Designing an antibody against a bacterial DUF5679 protein

The target is a bacterial DUF5679 domain-containing protein, or possibly one domain of it, and the binder is an antibody Fv.

Target sequence: MIKKILAPVQAWILLQGKCVGCGRNLSGAKKVEISGSLQKVICRCSRIYVFDKRRGRYHRATFEEAGYGKN

Starting antibody: VH: QVQLVESGGGLVKPGGSLRLSCAASGFTFSRAWMSWVRQAPGKGLEWVGRIDSKLVSYTTDYAAPVKGRFTFSRDDSKNTLYLQMSSLKTEDTALYYCTTEVVDESGFFQYDSYWGQGTLVTVSS VL: DIQMTQSPSSLSASVGDRVTITCRASQSVLNDLNWYQQKPGKAPKFLIYAASRLAGGVPSRFRGSGSGTDFTLTISSLQPEDFATYYCQQDLGDPWTFGQGTKVEIK

A model of the two together, with the target as the first chain:
Amino acid sequence: MIKKILAPVQAWILLQGKCVGCGRNLSGAKKVEISGSLQKVICRCSRIYVFDKRRGRYHRATFEEAGYGKN
Amino acid sequence: QVQLVESGGGLVKPGGSLRLSCAASGFTFSRAWMSWVRQAPGKGLEWVGRIDSKLVSYTTDYAAPVKGRFTFSRDDSKNTLYLQMSSLKTEDTALYYCTTEVVDESGFFQYDSYWGQGTLVTVSS
Amino acid sequence: DIQMTQSPSSLSASVGDRVTITCRASQSVLNDLNWYQQKPGKAPKFLIYAASRLAGGVPSRFRGSGSGTDFTLTISSLQPEDFATYYCQQDLGDPWTFGQGTKVEIK
Repeated sequence: MIKKILAPVQAWILLQGKCVGCGRNLSGAKKVEISGSLQKVICRCSRIYVFDKRRGRYHRATFEEAGYGKN
Repeated sequence: QVQLVESGGGLVKPGGSLRLSCAASGFTFSRAWMSWVRQAPGKGLEWVGRIDSKLVSYTTDYAAPVKGRFTFSRDDSKNTLYLQMSSLKTEDTALYYCTTEVVDESGFFQYDSYWGQGTLVTVSS
Repeated sequence: DIQMTQSPSSLSASVGDRVTITCRASQSVLNDLNWYQQKPGKAPKFLIYAASRLAGGVPSRFRGSGSGTDFTLTISSLQPEDFATYYCQQDLGDPWTFGQGTKVEIK
């Protein structure tokens, strides 16, 4: 079971460019281009984020952004 | 509790092929990346590559010296990681470890790295 | 590739000594720096991660410090079981790279 972290703390961790699960730096994580301004960012712990290059910000990938979906 | 057991090592001539296996237990294998690291006799540790979990489409990444010759695969139903080696060179002689990382979800930013005992591959004429 | 250089390559020390091993990265790895301990005939043992966090079951005499390019592993009072080879390793990005190792021997 994944330990729940309060939303303000998660936002703070993401502002520091770190994975909310394992604390690793996302700047070195694997990246897959989504569009000209957006990257899918995959932490070694397998958590998935989206990096908005124009805003310089991460958010936790939604189910659809992660590529989880019905075929 | 976490256990990794490599097998399939042996003596092979240059140009030959060999398939290594890593049997895993004690963690949710299907959610974990798996990696191979090798150590030539009397030498240091060298990363061979990684295969990611199903969550990220089993993507692979290989170290330059093995790219094109080594292929990782995994069978999540058998909790087993595979390394197919081909076009083997004497420089590939090493003890091959499989390794993973397990996040302790009960802790804040806690994880450990686990290693098997290795399987020896000797490439010699 | 990010090259990791350890110093010294080997050292001799006595039980009770304070031991310091350094690791330098060719470019910043932030705090994504691990240390491993390896005894002859054994797999590497996870010792320190994120530059300074102790792995499970690791005694408090081990301490990691540093960030960016310069890192240090310190053993505050060397014990008989600490005679081993120590490796630093960056995992900021692929490929993972290891230092060449530092062998700690009994004097």

Numbering runs sequentially along each chain. Antibody residues are marked heavy or light, and all others belong to the target.

The site centers on the loop from K18 to N25, with helical V9 and I13 on one side and K30, I42, R44 and S46 on another. It combines hydrophobic surface with several positive charges. Each step modifies the best design so far, called the template. All structures and binding effects here are computed, and none has been tested experimentally.

1. Is light N31D predicted to be better, worse or a tie? Better. In CDR-L1, the asparagine hydrogen-bonds to target N25. Aspartate keeps that bond and adds a salt bridge to K18, so the likely benefit is a complementary charge with almost no change in shape. This variant becomes the template.

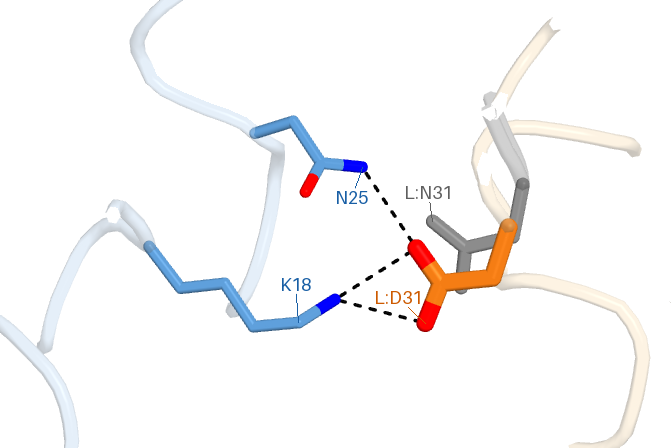
Light N31D beside target K18 and N25, with the old side chain gray, the new one orange and target residues blue. In every panel, a dashed line is a polar contact in that particular model; some don't hold up in repeat predictions, and the text doesn't count them.

2. What does heavy F109L do to predicted affinity? It falls. The CDR-H3 phenylalanine lies across target I13 and the stretch from V20 to G23. Leucine keeps I13 and V20 and makes a backbone hydrogen bond with G21, but gives up C22 and G23. Reduced coverage may explain the loss in this setting, and the template stays.

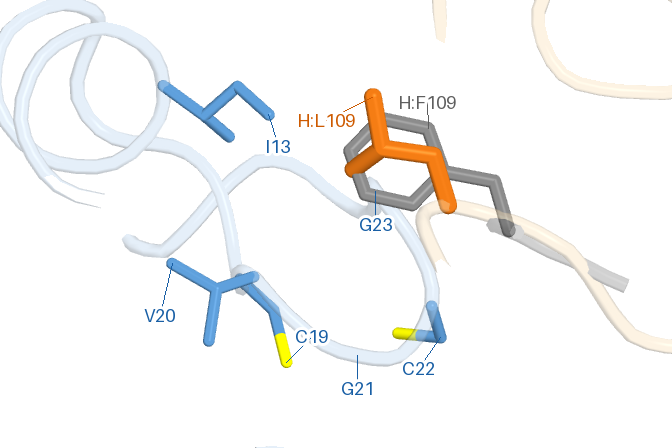
Heavy F109L with target I13 and C19 through G23.

3. How does modeled binding shift, if at all, with heavy S106P and light L30I/D31M/D94L? It shifts downward. Heavy P106 gains target R47, light L94 meets K30, and light I30 stays against N25. Light M31, however, loses the K18 salt bridge and the N25 hydrogen bond. That is a plausible cost, though the whole antibody also moves and no substitution can be singled out.

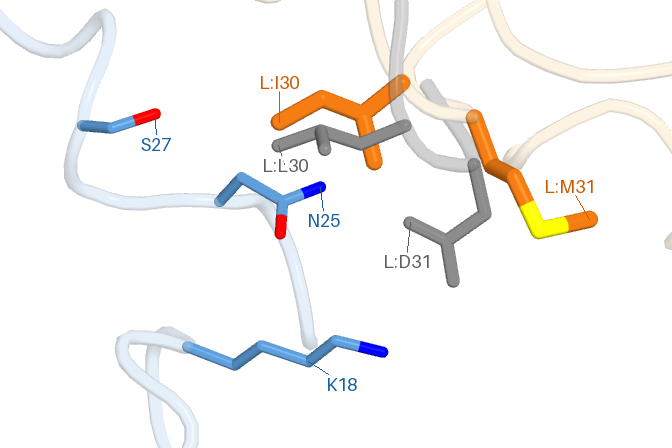
Light L30I/D31M near target K18, N25 and S27.

4. If we swap in heavy Q110E, is the antibody expected to hold on any differently? Yes, it loses some grip. Neither side chain makes a lasting target contact from this CDR-H3 position. Elsewhere, heavy L55 trades I42 and S46 for Y68, but the contacts offer no clear explanation. The template is unchanged.

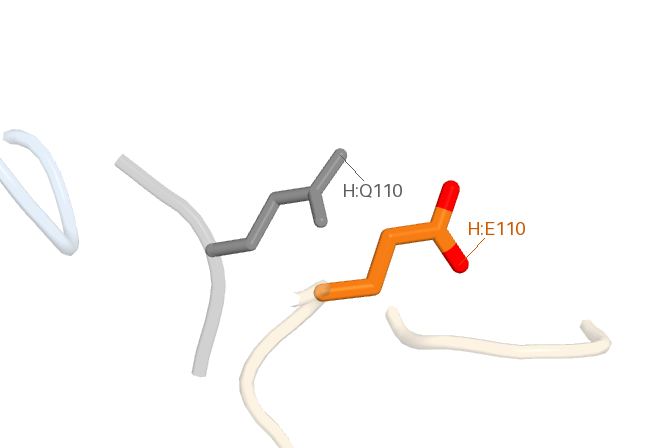
Heavy Q110E, with the old binder laid onto the new pose and no target residue close enough to draw.

5. Going by the prediction, should we keep or toss heavy L55F/V103P/F109L/Y111V? Either, since binding is about the same. The antibody repositions, with heavy F55 reaching target K40, G67 and Y68, heavy P103 meeting S46, and heavy L109 bonding to the G21 backbone. Heavy V111 touches C22 but lacks the tyrosine's hydrogen bond to R24, and salt bridges to K30 disappear. Gains and losses seem to cancel, so the template stays.

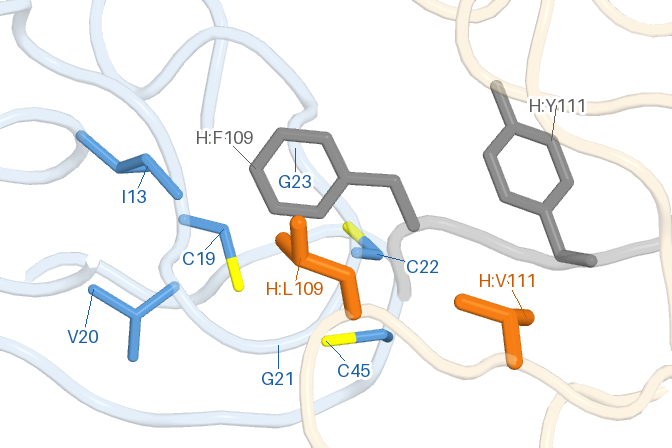
Heavy F109L/Y111V with target I13, C19 through G23, and C45.

6. Does heavy L55R/V56L/F109L with light G93I come out better, worse or tied in the model? Better. In CDR-H2, heavy R55 gives up target I42 and I48 but hydrogen-bonds to the S46 backbone. Heavy L56 extends beyond the valine's I42 contact to K30 and R44, and its backbone bonds to K30. Heavy L109 covers most of the phenylalanine's patch, while light I93 has no stable contact.

A closer CDR-H2 fit may outweigh the loss of salt bridges to K30, though the credit belongs to the group. All four substitutions enter the template, including one that hurt on its own.

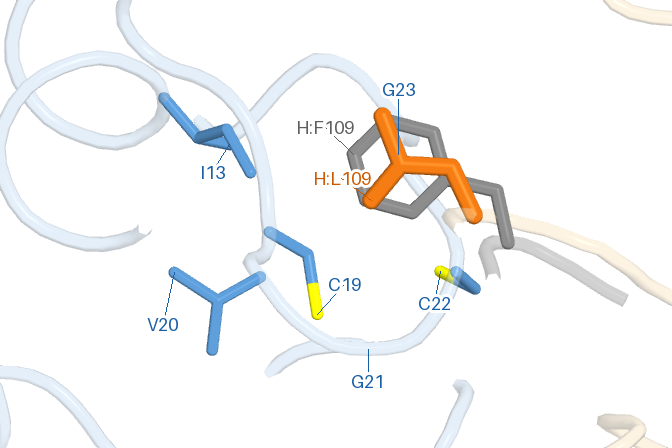
Heavy F109L against target I13 and C19 through G23.

7. How does predicted affinity respond to heavy R50Y/D52A/T59I/F108W? It falls sharply. Heavy Y50 removes a positive charge near target R44, and heavy W108 adds L6 to the V9 and I13 contacts, both of which look helpful. But heavy A52 loses the aspartate's salt bridge to R44, heavy I59 makes no lasting contact, and heavy S53 and R55 let go of S46. Disruption of these polar CDR-H2 contacts may be why the variant is dropped.

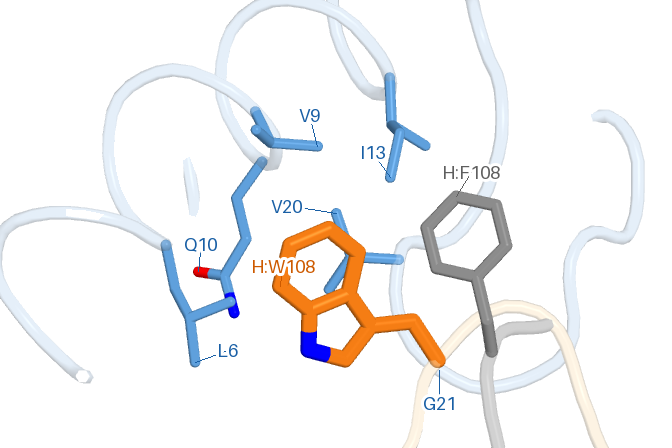
Heavy F108W with target L6, V9, Q10, I13, V20 and G21.

8. Which way, if any, does computed binding move with heavy R31F/Y111L and light D31E/L92F? Steeply downward. Light E31 preserves the links to target K18 and N25, and light F92 fits more closely against N25, S27 and G28. Meanwhile, heavy position 31 loses its backbone bond to S46, heavy L111 only grazes C22, and heavy W33 leaves R44. The heavy-chain losses may dominate, and the template stays.

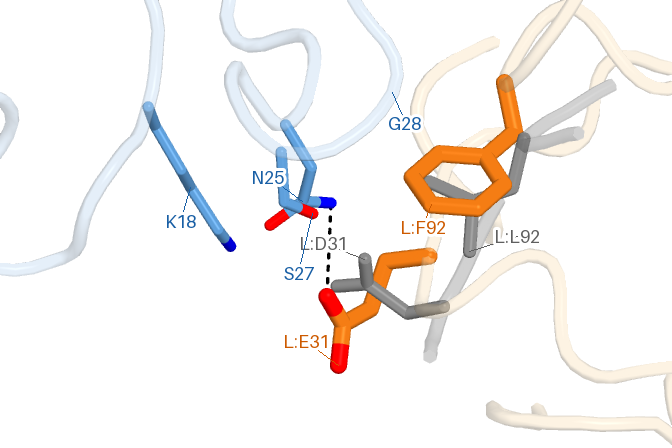
Light L92F/D31E near target K18, N25, S27 and G28.

9. With light L30I swapped in, does the modeled grip change? Not really. Leucine and isoleucine are similar in size and greasiness, and both rest against target N25. This CDR-L1 position seems indifferent to where the side chain branches, so the template keeps leucine.

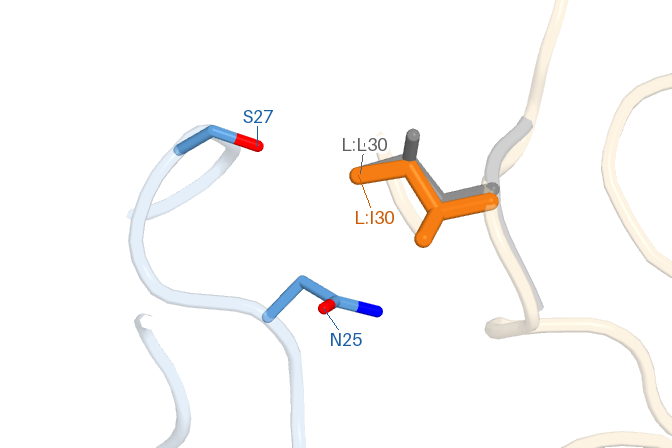
Light L30I beside target N25 and S27.

10. Heavy F108M: keep or toss, on predicted binding? Toss, because binding worsens. The CDR-H3 phenylalanine sits against target V9 and I13. Methionine reaches L6, V9 and Q10 but leaves I13, and neighboring heavy L109 loses C22. A rigid ring may suit this hydrophobic helix face better than a flexible chain.

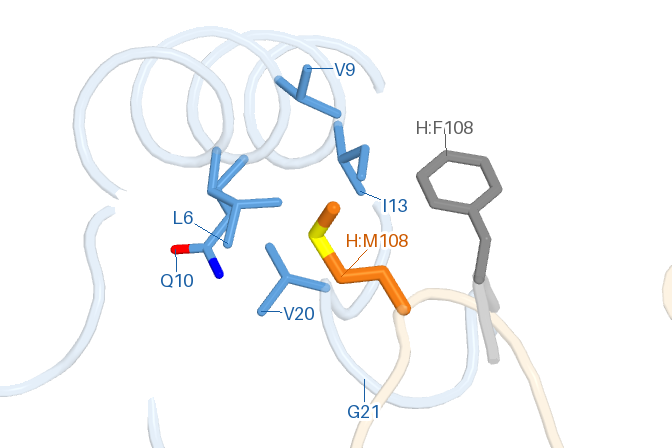
Heavy F108M with target L6, V9, Q10, I13, V20 and G21.

11. Would the model call heavy L56Y better, worse or a tie? Worse. Tyrosine keeps the leucine's contacts with target K30, I42 and R44, adds C43, and hydrogen-bonds to the K30 backbone. Heavy L109 loses C22, but the local contacts do not explain the decline. Touching more of the target is no guarantee of improvement, and leucine stays.

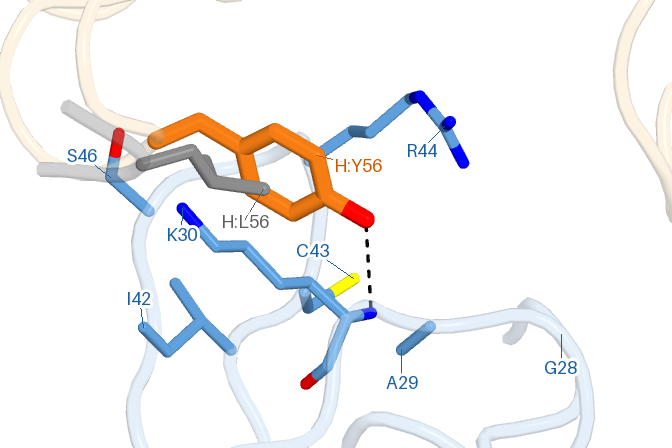
Heavy L56Y among target G28 through K30, I42 through R44, and S46.

12. What happens to predicted affinity with heavy Y111E? It drops. Both CDR-H3 side chains touch target C22, and glutamate forms no salt bridge with nearby R24. Heavy E105 also loses its pairing with R47. An unpartnered charge is probably costly where a ring used to sit, so tyrosine remains.

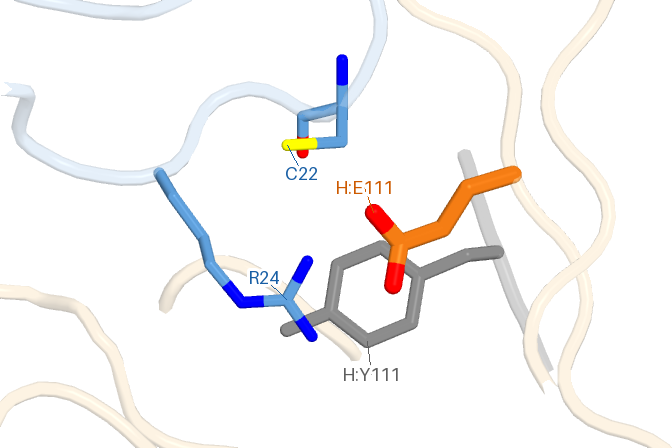
Heavy Y111E near target C22 and R24.

13. Is any shift in binding predicted for heavy R31K/S53T/V103S with light D32Y? Yes, a large one downward. No reliable bound arrangement emerges, so the new contacts are unknown. In the template, heavy R31 and S53 hydrogen-bond to target S46, heavy V103 only brushes the surface, and light D32 hydrogen-bonds to N25. A bulky tyrosine could disturb that last contact, but this is conjecture. The variant is discarded.

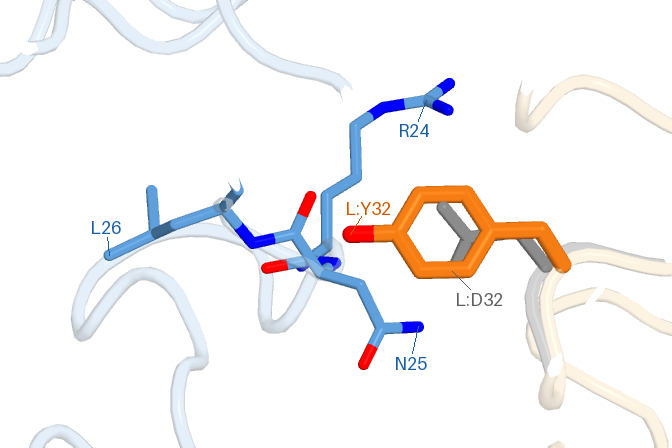
Light D32Y near target R24, N25 and L26, with the variant laid onto the earlier design's pose.

14. If we introduce heavy R55H/L109S and light D31N/L92Q, should we expect a different hold? Yes, a much weaker one, and again the model cannot place the antibody with confidence. Light N31 removes the charge that paired with target K18, while heavy S109 offers little to cover I13 and V20. Heavy R55's bond to S46 and light L92's faint contacts are also at stake. These changes cannot be separated, and none is kept.

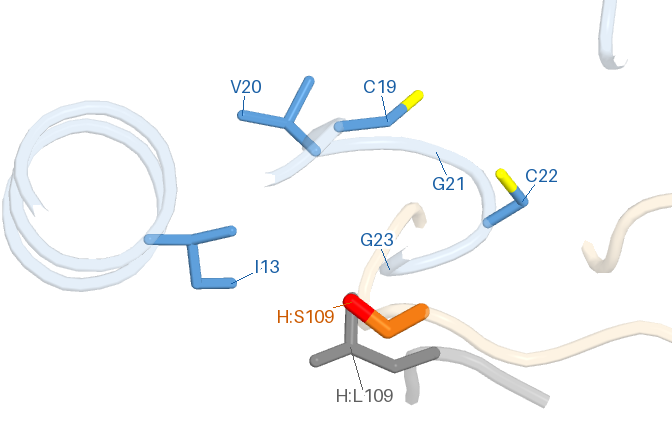
Heavy L109S with target I13 and C19 through G23.

15. Do the predictions say keep or toss for heavy V103P/S106N/Q110E with light L30I? Keep, as binding improves. None of the new CDR-H3 residues contacts the target consistently, and light I30 meets N25 just as leucine does. Elsewhere, heavy L56 gains S46 and heavy L109 gains G21, while hydrogen bonds to S46 are lost. Proline might help shape the loop, but the contacts leave the gain unexplained. All four join the template, even though heavy Q110E hurt when tried alone earlier.

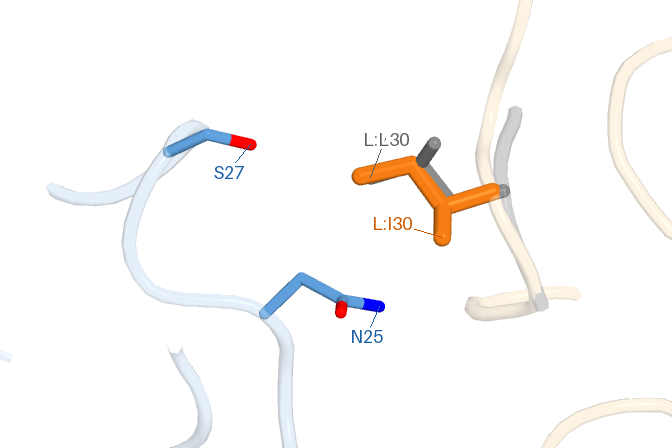
Light L30I next to target N25 and S27.

16. Is the prediction for light D94E better, worse or a tie? A tie. The CDR-L3 aspartate only skims target K30, and the longer glutamate finds no steady partner. With the charge preserved and little contact to lose, the template stays as it is.

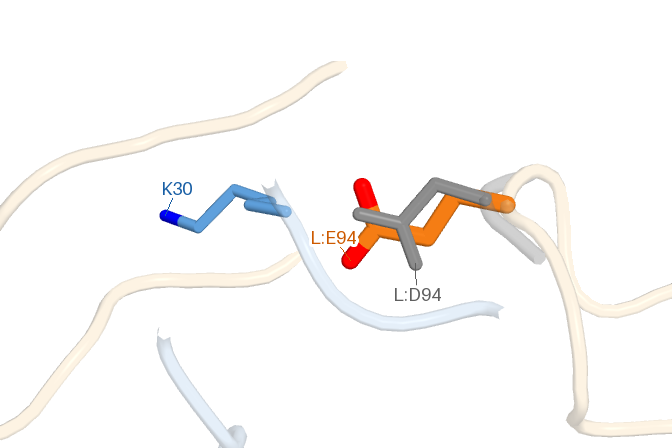
Light D94E near target K30.

The best design overall comes from step 15 and carries heavy L55R/V56L/V103P/S106N/F109L/Q110E and light L30I/N31D/G93I. It is predicted to bind far better than the starting antibody, with moderate confidence in the modeled interface.

Final antibody: VH: QVQLVESGGGLVKPGGSLRLSCAASGFTFSRAWMSWVRQAPGKGLEWVGRIDSKRLSYTTDYAAPVKGRFTFSRDDSKNTLYLQMSSLKTEDTALYYCTTEVPDENGFLEYDSYWGQGTLVTVSS VL: DIQMTQSPSSLSASVGDRVTITCRASQSVIDDLNWYQQKPGKAPKFLIYAASRLAGGVPSRFRGSGSGTDFTLTISSLQPEDFATYYCQQDLIDPWTFGQGTKVEIK

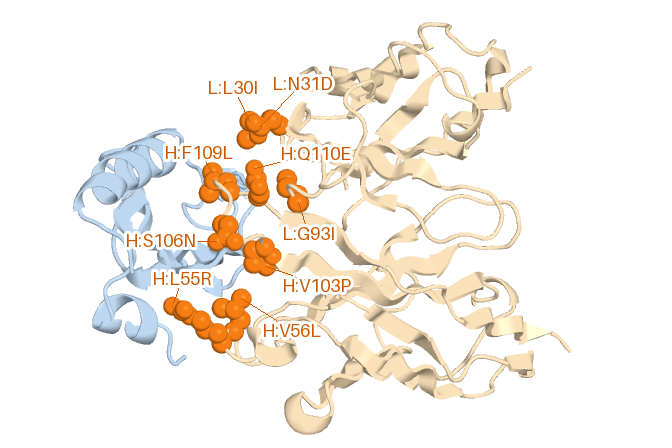
The final complex, with the target pale blue, the binder pale orange and side chains that differ from the start as orange spheres.

So what does this target want? The predictions favor acidic side chains placed where they can pair with its positive charges. Light D31, bridging to K18 while bonding to N25, has the most direct support. In the final model, light D32 also holds N25, heavy E101 and light D91 pair with R24, light D91 also reaches R44, and heavy D52 meets K30.

Around those charges, the models favor well-fitted hydrophobic and aromatic side chains: heavy F108 on V9 and I13, heavy L109 over G21 to G23, heavy Y111 beside R24, and heavy W33 and light W96 against R44. Heavy R55 and L56 cover S46 and I42, though they are supported only as part of a group. Light 30 accepts leucine or isoleucine, and light 94 either acid.

The predictions argue against methionine at heavy 108, tyrosine at heavy 56, glutamate at heavy 111 and removing the charge at light 31. They also warn against judging a substitution in only one setting, since heavy F109L and Q110E each lose alone yet belong to the best design.